Biochemist: Which surface does this minibinder cover on its target, an ABM domain-containing protein from a Chloroflexota bacterium? Here are the sequences.

Target: MLIRIHRATVEAGRDWEFSQGIREKAIPEVEKVEGIEYSVFGRRFEGQRHQFINVTLWRDYDAIRQHTGEDVQTRLIFDGESEMIVESTVEYYEAFGATDPEELAEGERP

Starting binder: NLLAEIEKLDGKSVEEIDSFFEDNYKRIKKIFEQVFSKEGVIAVFAKIEKSVSENRLKILKAFMKEVMPVVELRKN

Co-folded model of the target and the binder:
Amino acid sequence: MLIRIHRATVEAGRDWEFSQGIREKAIPEVEKVEGIEYSVFGRRFEGQRHQFINVTLWRDYDAIRQHTGEDVQTRLIFDGESEMIVESTVEYYEAFGATDPEELAEGERP
Amino acid sequence: NLLAEIEKLDGKSVEEIDSFFEDNYKRIKKIFEQVFSKEGVIAVFAKIEKSVSENRLKILKAFMKEVMPVVELRKN
């Protein structure tokens, strides 16, 4: 399992535009991706920085390459996203630990 | 009517107001674009975004009060 962290700094004045794009475009596209086990989007409202993060749990590098191609630093973005981004980074971590199974069991309860 | 929806936000939580901005971004942008340049619209949203959360609605209302008379004149 691999953790992919995409951080983006968005142009000031485009925070709600970017958030709307994530909900309308990015999330539906991520839901279609084979090899993603979990994905979450976050945004920072503190300070003067308009920062967004996508944390994605991938099965392996082969699954990632199926969507990025050979350059795994390639950003997976929705249409028009790149015009709003001032700076972005992609980092990879090996997943080696997980949270308490009790939390998982509560998420399964109807 | 966007103005009527904005007036109903009085007394709502910061989270409810933020959700309104996200859900209605395009509608608000279209109104501002009738008065401001592209750069001006971005600057208006930047001013609202930089404000403390409880003031964002007040600032939106102030901009709407200034732009809506102009929008109505151009419509005619």

Structural biologist: Its second and third helices lie over the target's loop around G13, the following helix from D15 to E24, and nearby R43 and H50. The structures and the changes in binding all come from computation, with nothing measured at the bench.

Biochemist: The first variant changes the binder's E to I at position 22 and E to D at position 49. What do those glutamates touch?

Structural biologist: E22 forms salt bridges with the target's R23 and R43. E49 hydrogen-bonds to the target's H50 and its backbone from G13 to D15. The variant is predicted to bind worse, with no reliable placement. Lost charge pairing or shortened reach could each be responsible.

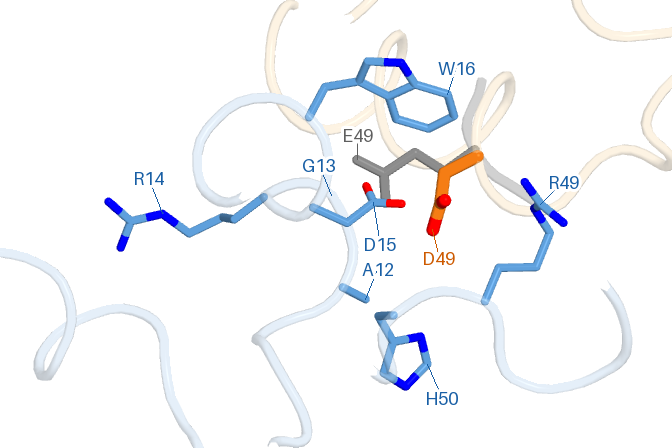
E to D at position 49 near the target's G13, R14, D15 and H50, with the old side chain gray, the new one orange and target residues blue. Each close-up shows one of several predicted models, with close polar atoms joined by dashes; the discussion ignores those that don't recur across predictions.

Biochemist: What about E to R at position 22 with E to V at position 49?

Structural biologist: These replace the same salt bridges and hydrogen bonds, and predicted affinity is lower. The pose is uncertain, but arginine would face positive charges, and valine's side chain cannot hydrogen-bond.

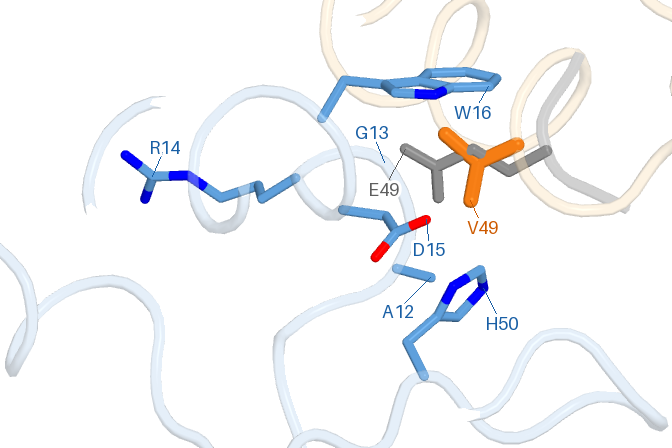
E to V at position 49, overlaid on the earlier pose, near the target's G13, R14, D15 and H50.

Biochemist: And D to W at position 18 with E to A at position 22?

Structural biologist: D18 hydrogen-bonds to the target's W16 and, like E22, pairs with its R43. This variant is predicted to bind worse and has no dependable pose. Removing both acids may leave the target's arginines without partners.

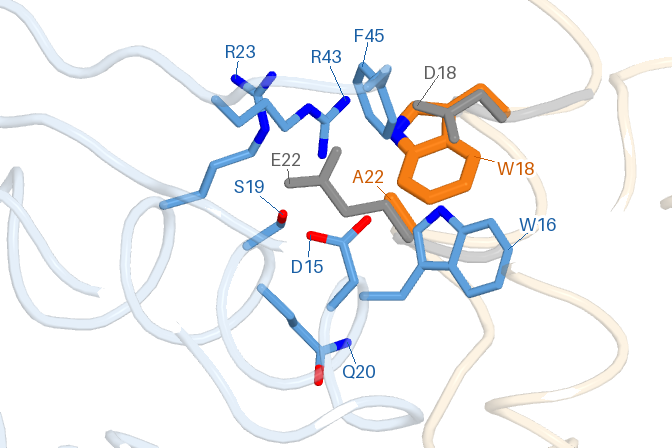
D to W at position 18 and E to A at position 22, overlaid on the earlier pose, near the target's W16, R23 and R43.

Biochemist: Next are E to I at position 15, F to N at position 45 and K to E at position 58.

Structural biologist: Only the binder's F45 makes steady contact, against the target's G13 and W16. Predicted affinity is lower, and the docking is unclear. I suspect the lost ring, though it isn't tested alone.

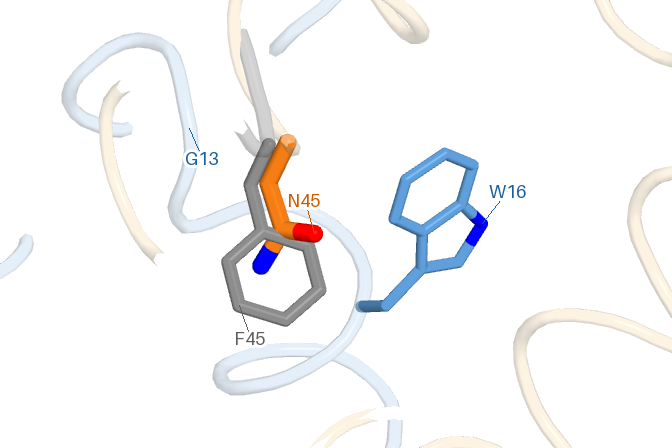
F to N at position 45 beside the target's G13 and W16.

Biochemist: How about D to S at position 18 and E to Q at position 49?

Structural biologist: D18 pairs with the target's R43, while E49 meets the first turn of the target's helix. The pair is predicted to bind worse, without a trustworthy pose. Exposed backbone NH groups at a helix start suit a carboxylate, so neutral glutamine may be a poor substitute.

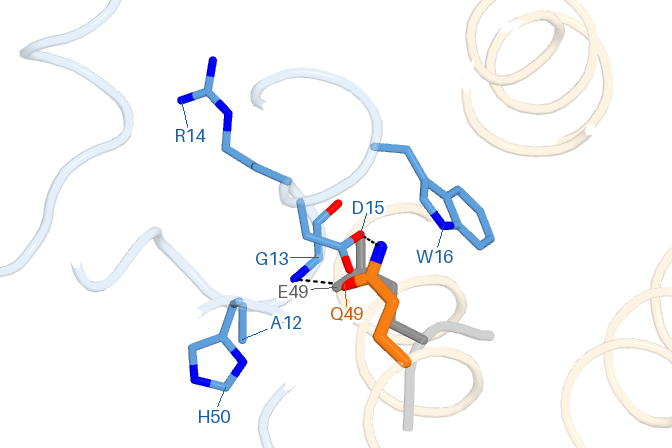
E to Q at position 49 near the target's G13, R14, D15 and W16.

Biochemist: Then F to I at position 45, A to H at position 46 and K to L at position 50?

Structural biologist: The binder's F45 covers the target's G13 and W16, A46 rests on its A12, and K50 grazes its Q48. Predicted affinity is lower, with the placement unresolved. The target's loop may prefer a flat ring and a small neighbour.

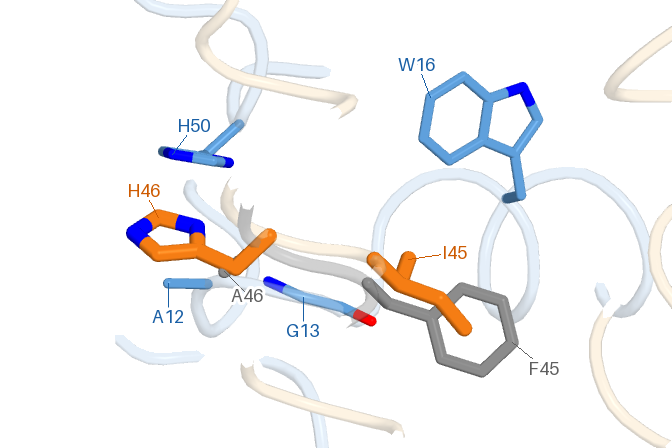
F to I at position 45 and A to H at position 46 near the target's A12, G13 and W16.

Biochemist: What of F to Y at position 21, F to L at position 45 and A to K at position 46?

Structural biologist: Both phenylalanines touch the target's W16, and A46 touches its A12. The variant is predicted to bind worse, again without a credible pose. Any of these could disturb the fit, and the starting binder remains the best design so far.

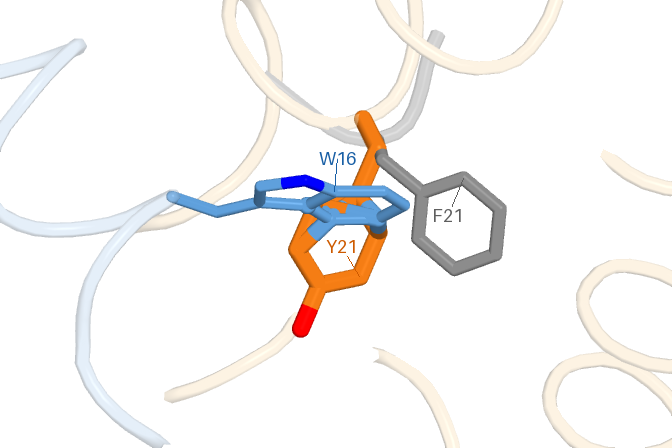
F to Y at position 21 beside the target's W16.

Biochemist: Now E to D at position 22, alone.

Structural biologist: E22 lies along the target's S19, Q20 and R23 and pairs with R23 and R43. With aspartate, the binder is predicted to bind better. D22 keeps the bridge to R43, the binder's D23 takes over the one to R23, and its I42 meets the target's G13. Meanwhile D18 loses its bonds to the target's W16 and R43. A small resettling may explain the gain, and the mutation is carried forward.

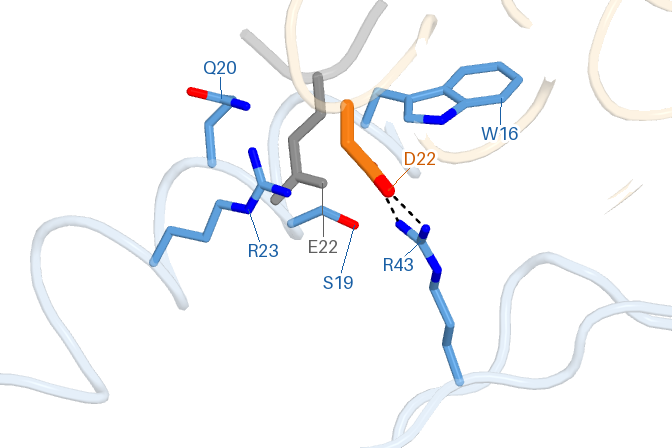
E to D at position 22 near the target's S19, Q20, R23 and R43.

Biochemist: On that design, what about D to F at position 18 and I to Q at position 42?

Structural biologist: D18 now only brushes the target's W16 and R43, and I42 rests on its G13. Predicted affinity is higher. F18 lies against the target's D15, W16 and R43, while Q42 hydrogen-bonds to its E11 and the backbone of A12. D22 loses its salt bridge but hydrogen-bonds to the target's S19. The ring plausibly fills underused space, though Q42 could contribute. Both mutations stay.

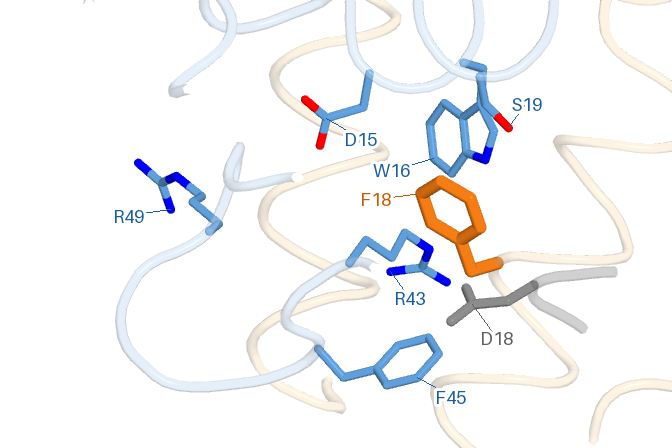
D to F at position 18 near the target's D15, W16 and R43.

Biochemist: Next come Y to F at position 25, Q to I at position 42 and S to Y at position 53.

Structural biologist: Y25 touches the target's W16, E17 and Q20, Q42 has those loop hydrogen bonds, and S53 touches the target's R49. This variant is predicted to bind better and becomes the best design so far. F25 keeps the same neighbours, and the restored I42 gives up the hydrogen bonds. Y53 reaches the target's F45, R49 and H50, hydrogen-bonding to D15 and the backbone of H50. That broader coverage is a likely reason, but no variant isolates it.

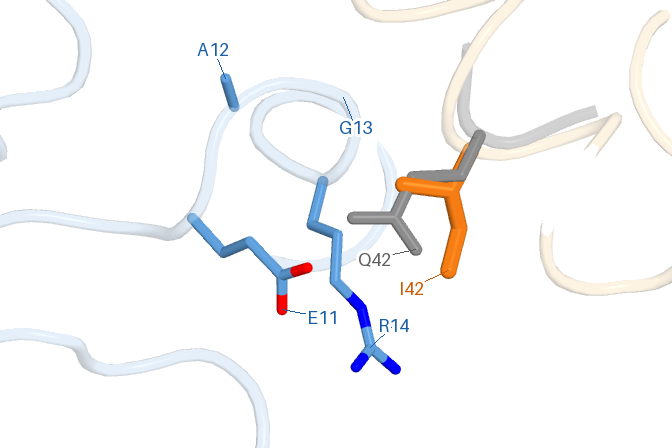
Q to I at position 42 near the target's E11, A12, G13 and R14.

Biochemist: What happens with F to I at position 21, D to E at position 22 and E to A at position 54?

Structural biologist: F21 touches the target's W16, D22 again pairs with its R43, and E54 pairs with its R49. Predicted affinity is far lower, and no convincing pose emerges. The lost ring and the lost salt bridge are both candidates.

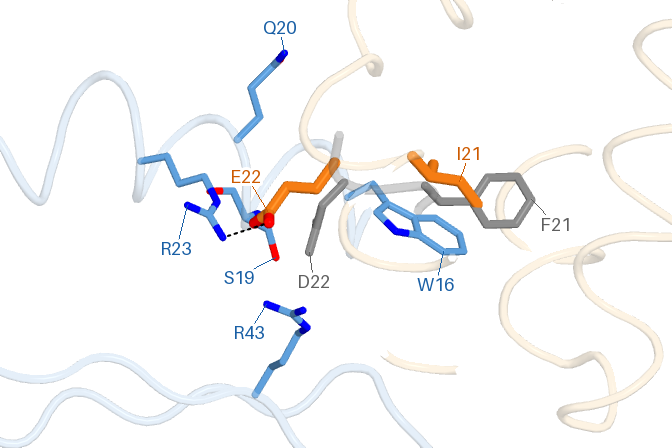
F to I at position 21 and D to E at position 22 near the target's W16, R23 and R43.

Biochemist: And D to E at position 22 by itself?

Structural biologist: Besides its salt bridge, D22 hydrogen-bonds to the target's S19. Predicted affinity is about the same. E22 trades that hydrogen bond for a bridge to the target's R23 and keeps R43. Either acid apparently serves here, so aspartate's earlier advantage seems to depend on its surroundings. D22 stays.

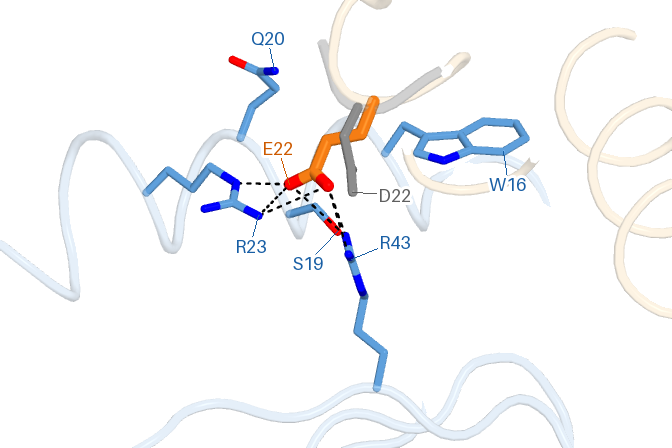
D to E at position 22 near the target's S19, R23 and R43.

Biochemist: Suppose D to E at position 22 comes with I to D at position 59.

Structural biologist: D22 has the contacts just described, and I59, in the binder's fourth helix, has no steady ones. The variant is predicted to bind about as well. E22 again bridges the target's R23 and R43, and D59 stays off the target, probably explaining its lack of effect. Neither is kept.

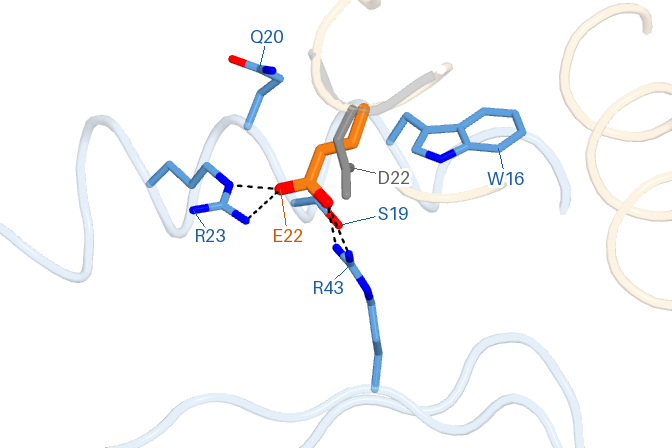
D to E at position 22 beside the target's Q20, R23 and R43.

Biochemist: What about K to T at position 50?

Structural biologist: K50 only skims the target's R49. The variant is predicted to bind far worse. T50 makes similarly faint contact, so its own contacts don't explain this. Elsewhere, the binder's R56 approaches the like-charged target R49, and F18 loses contact with the target's D15. Threonine, a poor helix former, may shift the binder's seating.

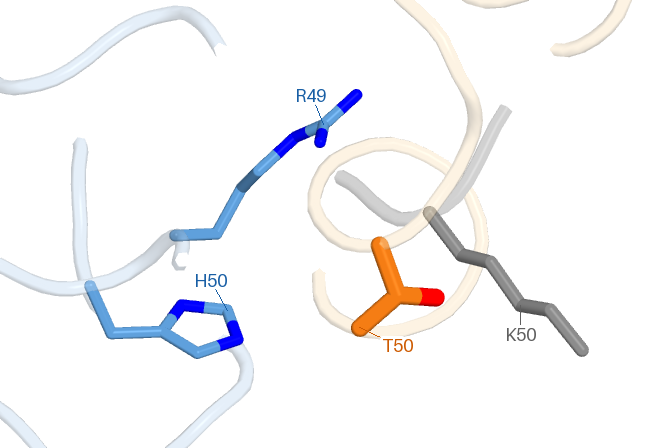
K to T at position 50 near the target's R49 and H50.

Biochemist: And E to A at position 54 alone?

Structural biologist: E54 lies against the target's R49 in a salt bridge. Without it, predicted affinity is far lower. A54 makes no steady contact, and the binder's V14 and E15 lose their hold on the target's F45. The bridge seems to anchor this edge, and its loss could suffice to explain the earlier triple variant containing this mutation.

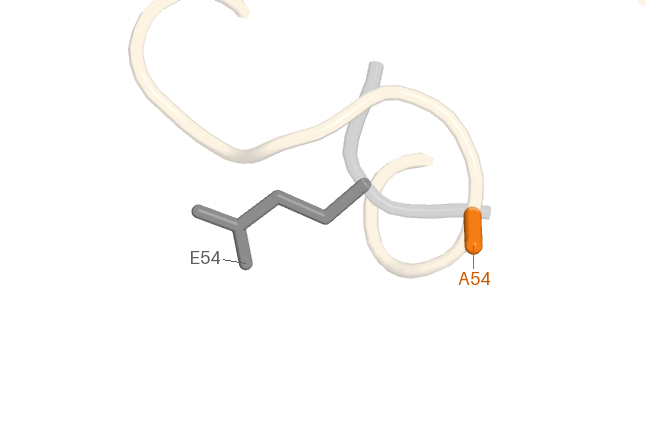
E to A at position 54, with the old binder overlaid on the new pose and no target residue near enough to draw.

Biochemist: Next, K to S at position 26 and K to E at position 50.

Structural biologist: K26 pairs with the target's E24, and K50 is at the fringe of its R49. This variant is predicted to bind much worse. S26 hydrogen-bonds to the target's Q20 and E50 to its H50, but the binder's V14 and E15 leave the target's F45. Glutamate suits helices, so any explanation shared with threonine at position 50 would have to go beyond helix preference. The lost salt bridge may also matter.

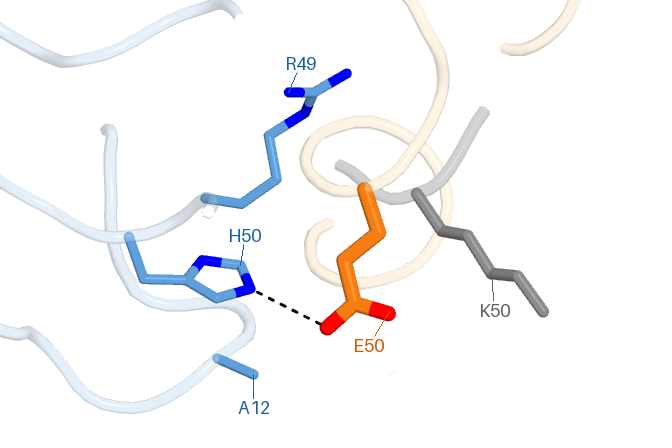
K to E at position 50 near the target's A12, R49 and H50.

Biochemist: How about E to I at position 15, F to I at position 21 and K to S at position 26?

Structural biologist: These residues meet the target's F45, W16 and E24, respectively. Predicted affinity is much lower. Both isoleucines keep those partners, S26 bonds to the target's Q20 instead, and Y53 loses its hydrogen bond to the backbone of the target's H50. Poorer coverage of W16 or the missing charge pair could be the cause.

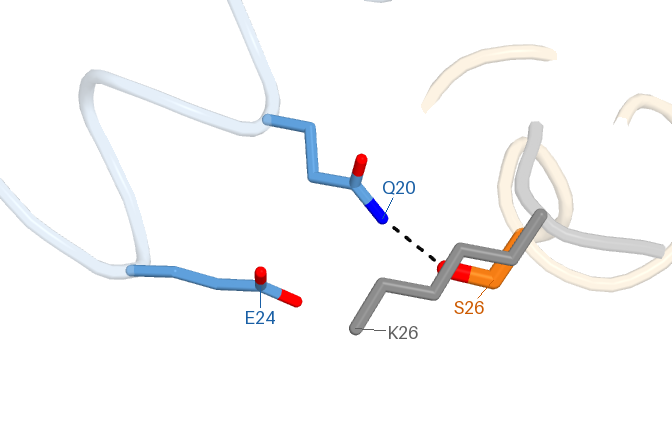
K to S at position 26 near the target's Q20 and E24.

Biochemist: And F to V at position 18?

Structural biologist: F18 spans the target's D15, W16, R43 and F45. With valine, the binder is predicted to bind worse. V18 no longer reaches D15, and Y53 again loses that backbone hydrogen bond. Valine is probably too small to fill the space, so F18 stays.

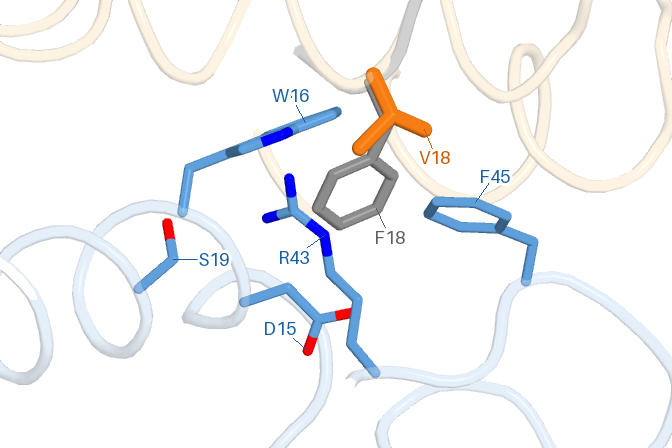
F to V at position 18 near the target's D15, W16, R43 and F45.

Biochemist: Which design is best overall?

Structural biologist: The one carrying D to F at position 18, E to D at position 22, Y to F at position 25 and S to Y at position 53. It is predicted to bind far better than the start, with a confidently modelled interface.

Final binder: NLLAEIEKLDGKSVEEIFSFFDDNFKRIKKIFEQVFSKEGVIAVFAKIEKSVYENRLKILKAFMKEVMPVVELRKN

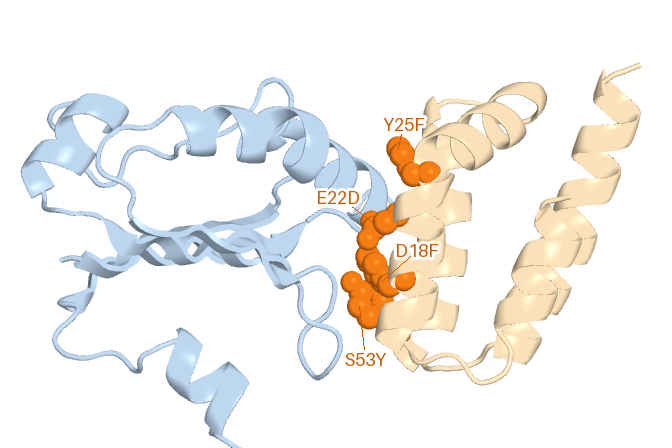
The whole final complex, with the target pale blue, the binder pale orange and side chains that differ from the start as orange spheres.

Biochemist: So what does this target want from a binder?

Structural biologist: The predictions favor surrounding the target's W16 with nonpolar side chains: phenylalanines at binder positions 18, 21, 25 and 45, plus I48. They also favor a small residue at 46, glutamate at 49 against the start of the target's helix, and tyrosine at 53 beside its H50. Around this core, they favor either acid at 22 for the target's R43, aspartate at 23 for its R23, lysine at 26 for its E24, and glutamate at 54 for its R49.

The clearest things to avoid, from single mutations, are shrinking F18, removing the acid at 54 and swapping K50 for threonine, despite how little that lysine touches. The preferences at 21, 25, 26, 45, 46, 49 and 53 rest on combined mutations, and those at 23 and 48 on modelled contacts alone, so they are less certain.